Editing a minibinder against an LpdD-like chaperone-like domain

Target, an LpdD-like chaperone-like domain-containing protein from Methanosarcinales: MNLPILTKLTSRGELVLEHRNIGDDIIVTLTGGDGHVGAVAVGHYDNTGGHASSSVITLPSHRDDAIALDAARKITSATHNTTILTAGIHFPDITNEEIREVLSKADELINDLIRALEEA

Starting binder, 66 residues: RITIYEIIFDEDGNIIEPERKESDGDIYIEVIEILSIIVTEDALYVLVRKEYEGETRYAIIRIDLN

The site is mostly β-sheet. Binder residues 27 to 31 run alongside the target's S54 to T58 strand, pairing with it through backbone hydrogen bonds. Binder I29, V31, V46, I61 and I63 surround target I57, while other nonpolar side chains meet target V40, V42 and I84. At one end of the paired strand, binder D26 forms a salt bridge with R73 on a target helix.

All structures and binding outcomes here are computed predictions, and none comes from an experiment. Each mutant is made from, and compared with, the parent sequence, meaning the best design up to that point.

Mutant 1. I27S+Y28T performs about the same as the parent sequence in silico and is not kept. Both edits lie in the binder's pairing strand. S27 retains the backbone bonds to target S54 and V56 and adds a hydrogen bond to S55. T28 still touches target V56, but gives up the tyrosine's contact with T58 and its hydrogen bond to D65. Either those contacts matter little or the two edits offset each other.

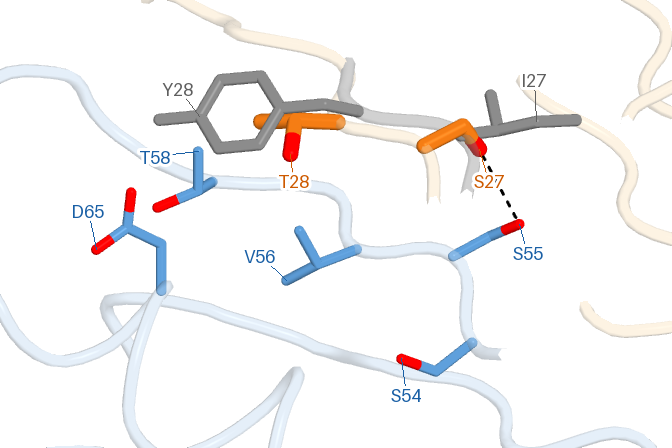
I27S+Y28T, with old side chains in gray, new ones in orange, and target S54, S55, V56, T58 and D65 in blue. Each close-up shows one of several predicted models, with close polar atoms joined by dashes; the text follows the consensus of the predictions, so the two can differ.

Mutant 2. G25L+I29F underperforms by a wide margin in silico. In the parent sequence, loop residue G25 only grazes target S53 and S54, while I29 pairs with the backbone of target V56 and T58 and rests against I57. The mutant cannot be placed reliably on the target. Leucine may restrict a loop that needs glycine's flexibility, or phenylalanine may crowd the paired strands.

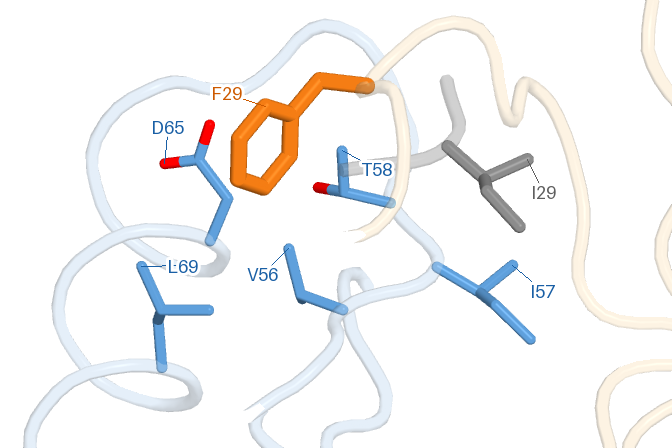
I29F, overlaid on the parent's pose, with target V56, I57, T58, D65 and L69.

Mutant 3. With I63V, the modelled interaction gets stronger, and the edit enters the parent sequence. This residue in the binder's sixth strand touches target V42 and I57 as isoleucine, but only V42 as valine. Elsewhere, binder I27 gains a backbone hydrogen bond to target S55, and binder I2 loses contact with target H44, S54 and S55. Removing one carbon may let the two surfaces settle together more comfortably while keeping the position nonpolar.

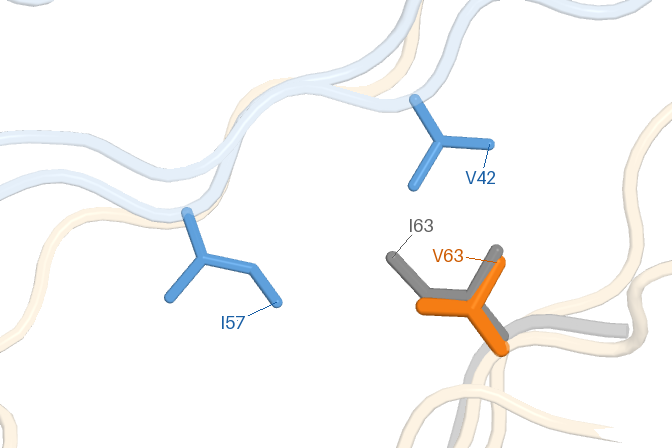
I63V beside target V42 and I57.

Mutant 4. I27Y weakens the modelled interaction and is dropped. Binder I27 makes backbone hydrogen bonds to target S55 and V56, whereas Y27 pairs with S54 and V56. Neighbouring binder D26 no longer presses against target S54. The aromatic ring finds no packing partner on the target, so its bulk may disturb the start of the strand without offering anything in return.

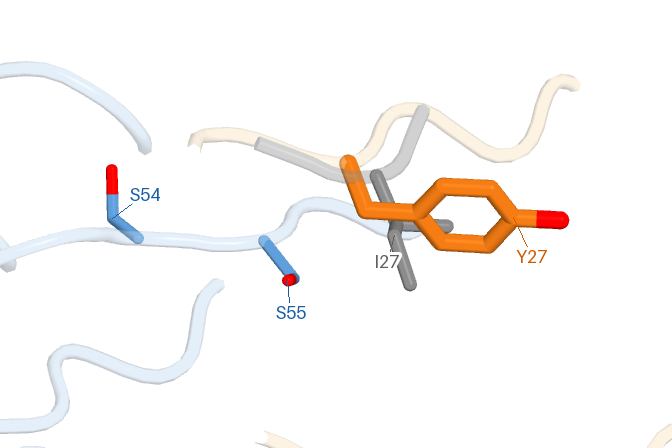
I27Y near target S54 and S55.

Mutant 5. E30D underperforms the parent sequence in silico. In the pairing strand, E30 reaches target P60, but aspartate, one methylene shorter, only brushes target T58. Binder Y28 also loses its hydrogen bond to target D65, although binder I34 picks up target A39. Since the charge is unchanged, the likely costs are shorter reach and aspartate's poorer fit to a β-strand.

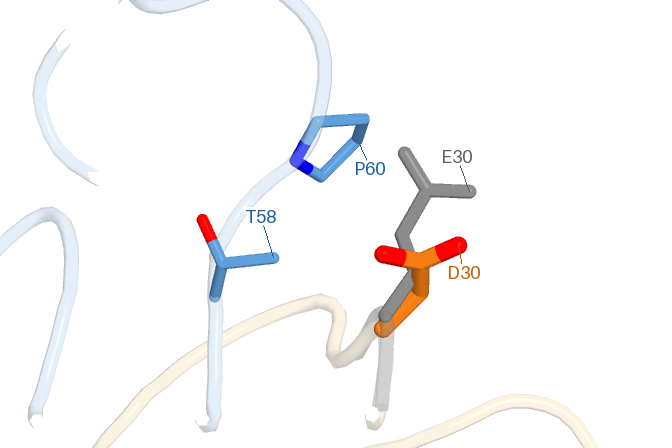
E30D with target T58 and P60.

Mutant 6. E33D+L44F leaves the modelled interaction about level, so the parent sequence stands. Binder residue 33 skims target L59 with either acidic side chain. In the fifth strand, F44 keeps leucine's contact with target I84 and extends to V42, while binder I34 gains target V37 and A39. The patch appears to have room for a ring, but the added contacts bring no net predicted benefit in this pair.

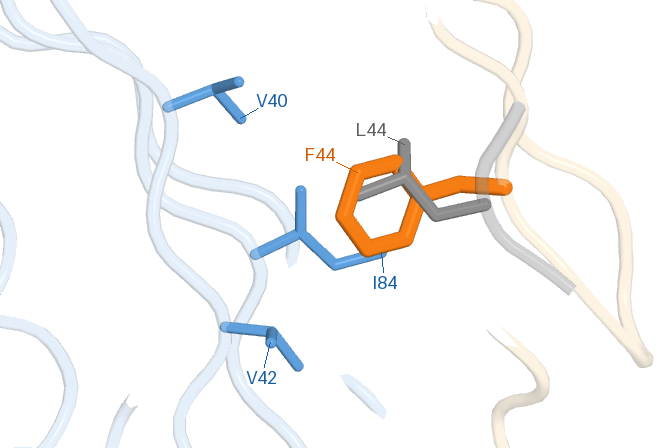
L44F among target V40, V42 and I84.

Mutant 7. V31P makes the modelled interaction much weaker. Just past the binder's pairing strand, V31 leans on target I57 and shares a backbone hydrogen bond with T58. With proline there, no dependable bound arrangement emerges. Proline has no amide hydrogen to donate and constrains the backbone, so it probably breaks this end of the pairing.

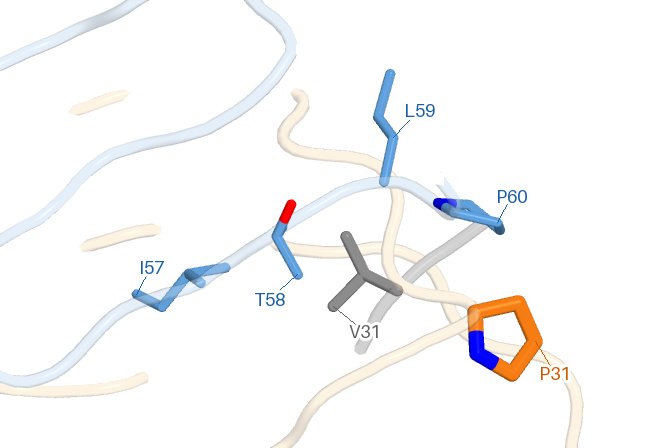
V31P, overlaid on the parent's pose, with target I57, T58, L59 and P60.

Mutant 8. I2Y+Y28V far outperforms the parent sequence in silico, and both edits are carried forward. In the binder's first strand, I2 touches target V42, whereas Y2 lies against target H44 and S55, a partly polar surface that plausibly suits tyrosine. V28 keeps only target V56, shedding Y28's contacts with T58, D65 and L69. Binder I27 trades its bond to target S55 for backbone pairing with S54, and binder L44 and L65 both gain target V42. Valine's preference for β-strands may help the pairing, but neither edit can be credited alone.

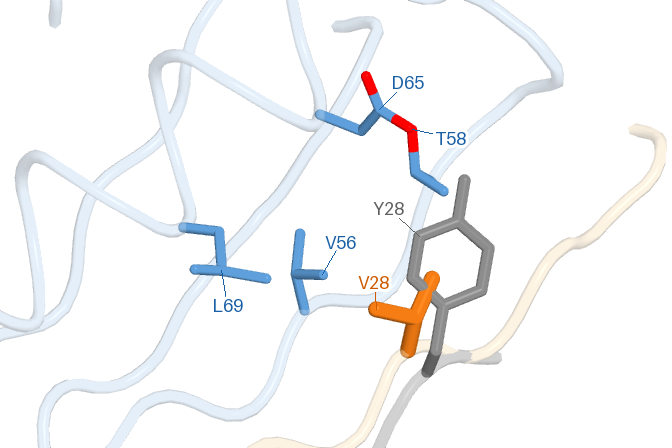
Y28V with target V56, T58, D65 and L69.

Mutant 9. I32L makes no appreciable difference in silico and is set aside. This residue in the binder's fourth strand has only glancing contact with target L59, before and after. Exchanging similar side chains at the rim apparently changes little that the target encounters.

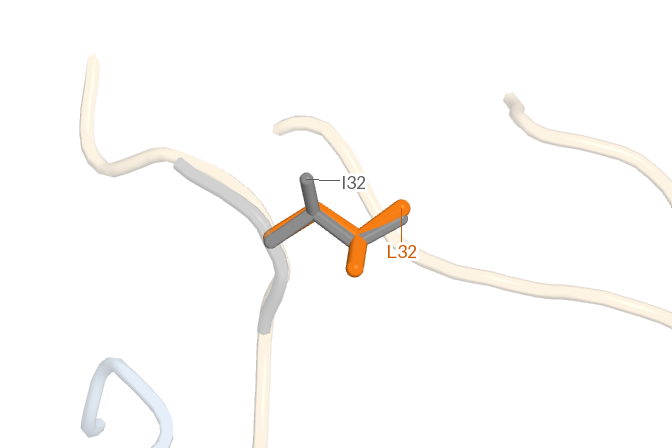
I32L, with no target residue near enough to draw.

Mutant 10. For Y2F+I34H, the modelled interaction gets far weaker. The parent sequence sets Y2 against target H44 and S55, and I34 against target L59. The mutant's placement is too uncertain to assign new contacts. One edit removes a hydroxyl beside polar residues, and the other brings a polar ring to a hydrophobic contact. Either or both could be responsible.

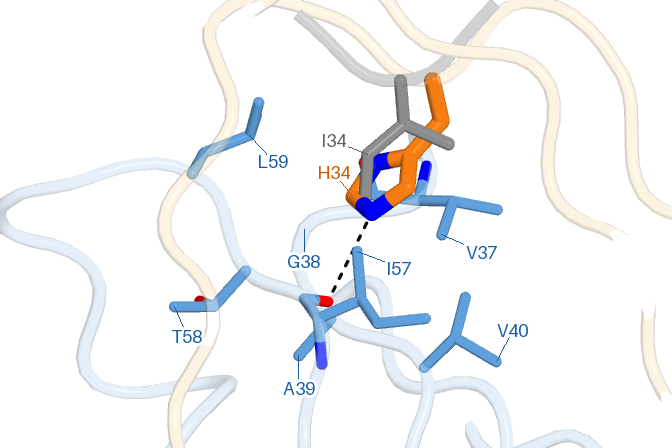
I34H with nearby target residues, including V37, A39, V40, I57 and L59.

Mutant 11. I4W underperforms heavily in silico. In the binder's first strand, I4 lightly touches target S55, while tryptophan makes no consistent contact. Binder L44 and L65 both lose target V42, with L44 moving to target I84, and binder D26 regains packing against target S54. The large indole may distort the binder's sheet or its seating, which would explain changes so far along the chain.

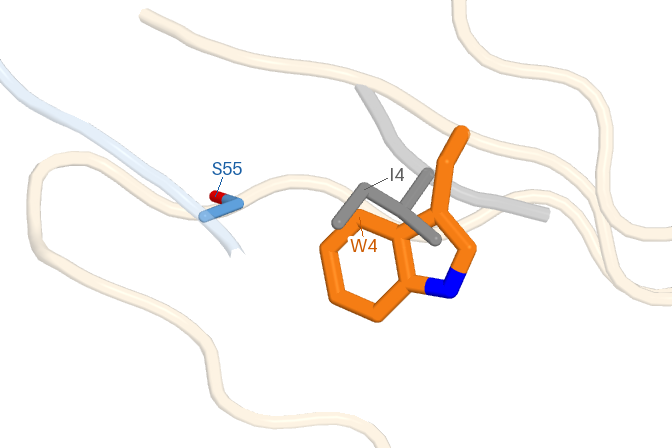
I4W near target S55.

Mutant 12. E51L roughly ties with the parent sequence in silico and is not adopted. Neither side chain at this fifth-strand position holds a contact with the target. Binder D26 gains contact with target L69, without evident benefit. The charge at binder position 51 seems unimportant to predicted binding.

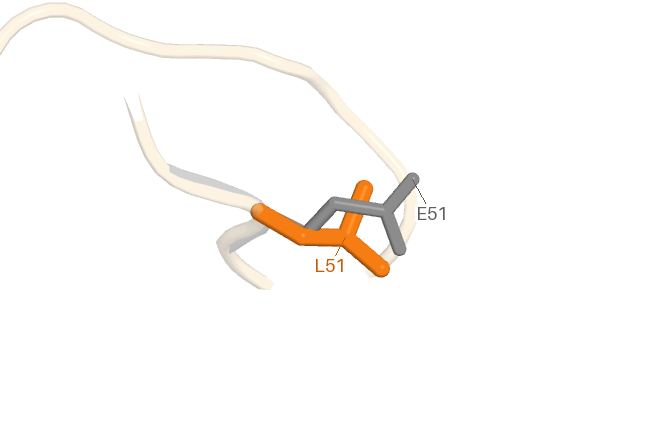
E51L, with no target residue within drawing range.

Mutant 13. I61A sharply weakens the modelled interaction. I61 projects from the binder's sixth strand onto target I57, and the alanine mutant has no convincing docked position. Cutting the side chain to a methyl group probably leaves a cavity in the hydrophobic cluster. Compared with I63V in the same strand, this removes much more volume and also loses the β-branch.

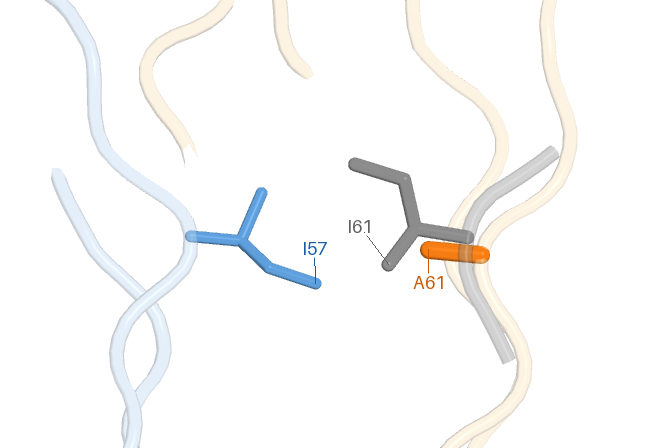
I61A beside target I57.

Mutant 14. Y2T+E33I greatly underperforms the parent sequence in silico. T2 still meets target H44 but loses S55, and binder residue 33 remains at the fringe of target L59. Binder I27 loses its backbone pairing with target S54, and binder L44 and L65 lose packing against target V42 and T82, respectively. New contacts from binder D26 and I34 to target S54 and A39 do not compensate. Loss of the aromatic ring is a plausible cause, though E33I may contribute.

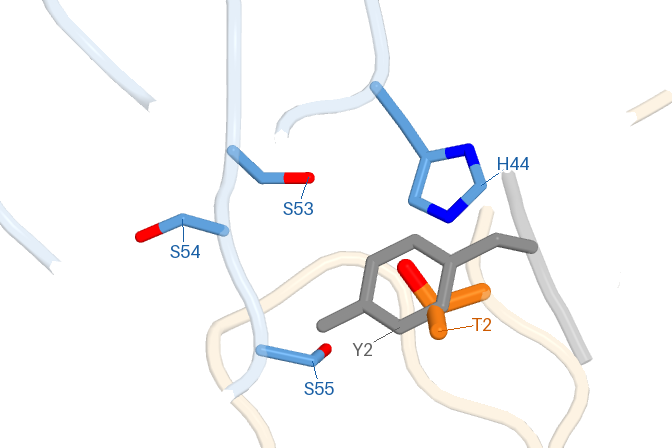
Y2T with target H44, S53, S54 and S55.

Mutant 15. P18T outperforms in silico and joins the parent sequence. The position lies in the binder's second strand and has no lasting contact with the target as either residue, so the contacts do not explain the gain. Threonine suits β-strands better than proline and may steady the binder's own fold.

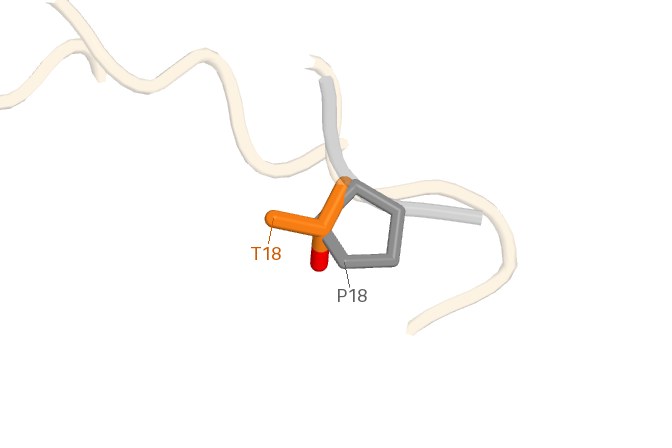
P18T, with no target residue close enough to show.

Mutant 16. With V31M+V48W, the modelled interaction gets much weaker, and the parent sequence is retained. Binder V31 contacts target I57 and bonds to the backbone of T58, while V48, in the binder's fifth strand, just reaches I57. The mutant yields no trustworthy pose. Both replacements are larger than valine and may overfill the space around target I57, but their effects are not separated.

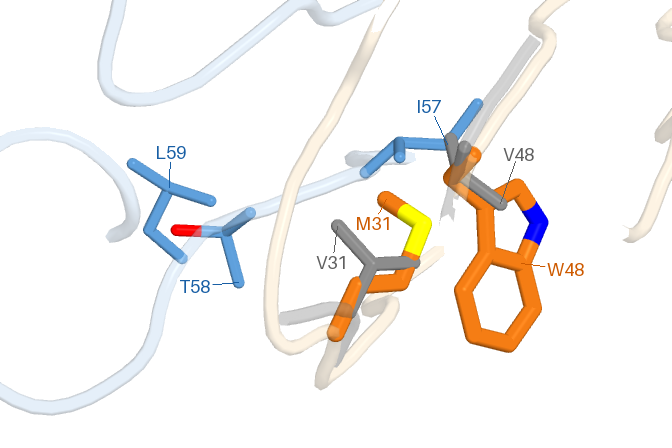
V31M+V48W, overlaid on the parent's pose, with target I57, T58 and L59.

The best design is mutant 15, which carries I2Y+P18T+Y28V+I63V. It far outperforms the starting binder in silico, and its interface is predicted with confidence.

Final binder: RYTIYEIIFDEDGNIIETERKESDGDIVIEVIEILSIIVTEDALYVLVRKEYEGETRYAIIRVDLN

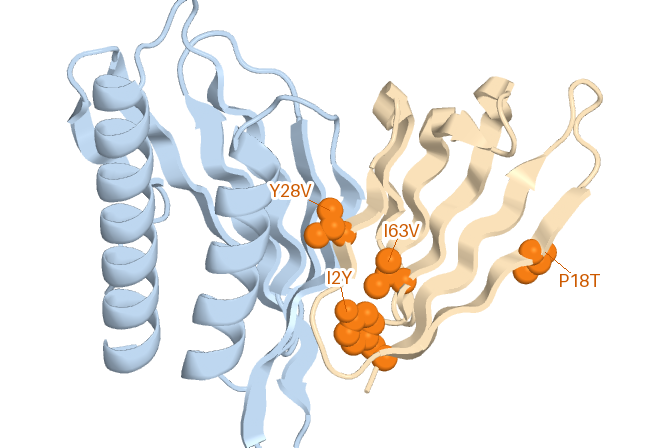
The whole final complex, with the target in pale blue, the binder in pale orange, and the side chains changed by I2Y+P18T+Y28V+I63V as orange spheres.

For this target, the predictions favor a binder that extends its β-sheet, with the backbones of binder I27, I29 and V31 pairing with target S54, V56 and T58. Compact, β-branched side chains suit these positions. Binder D26 supplies an acid for target R73, and glutamate is preferred to aspartate at binder position 30. Tyrosine at binder position 2, against target H44 and S55, is favored in combination with valine at 28, against target V56.

Beside the paired strands, the predictions favor a closely fitted aliphatic surface. Binder I29, V31, V46 and I61 enclose target I57, and binder L44, V63 and L65 cover target V42. Binder I34, I37 and V39 meet target L59, V40 and I84, respectively. Size matters by position: the binder does better with valine than isoleucine at 63, but needs more than alanine at 61. Away from the interface, threonine is preferred to proline at binder position 18.

The binder edits to avoid, on these predictions, are proline at 31, tryptophan at 4 and tyrosine at 27. Added bulk at 25 and 29 or at 31 and 48 is also disfavored, as is replacing Y2 alongside I34H or E33I, though that evidence comes only from paired edits.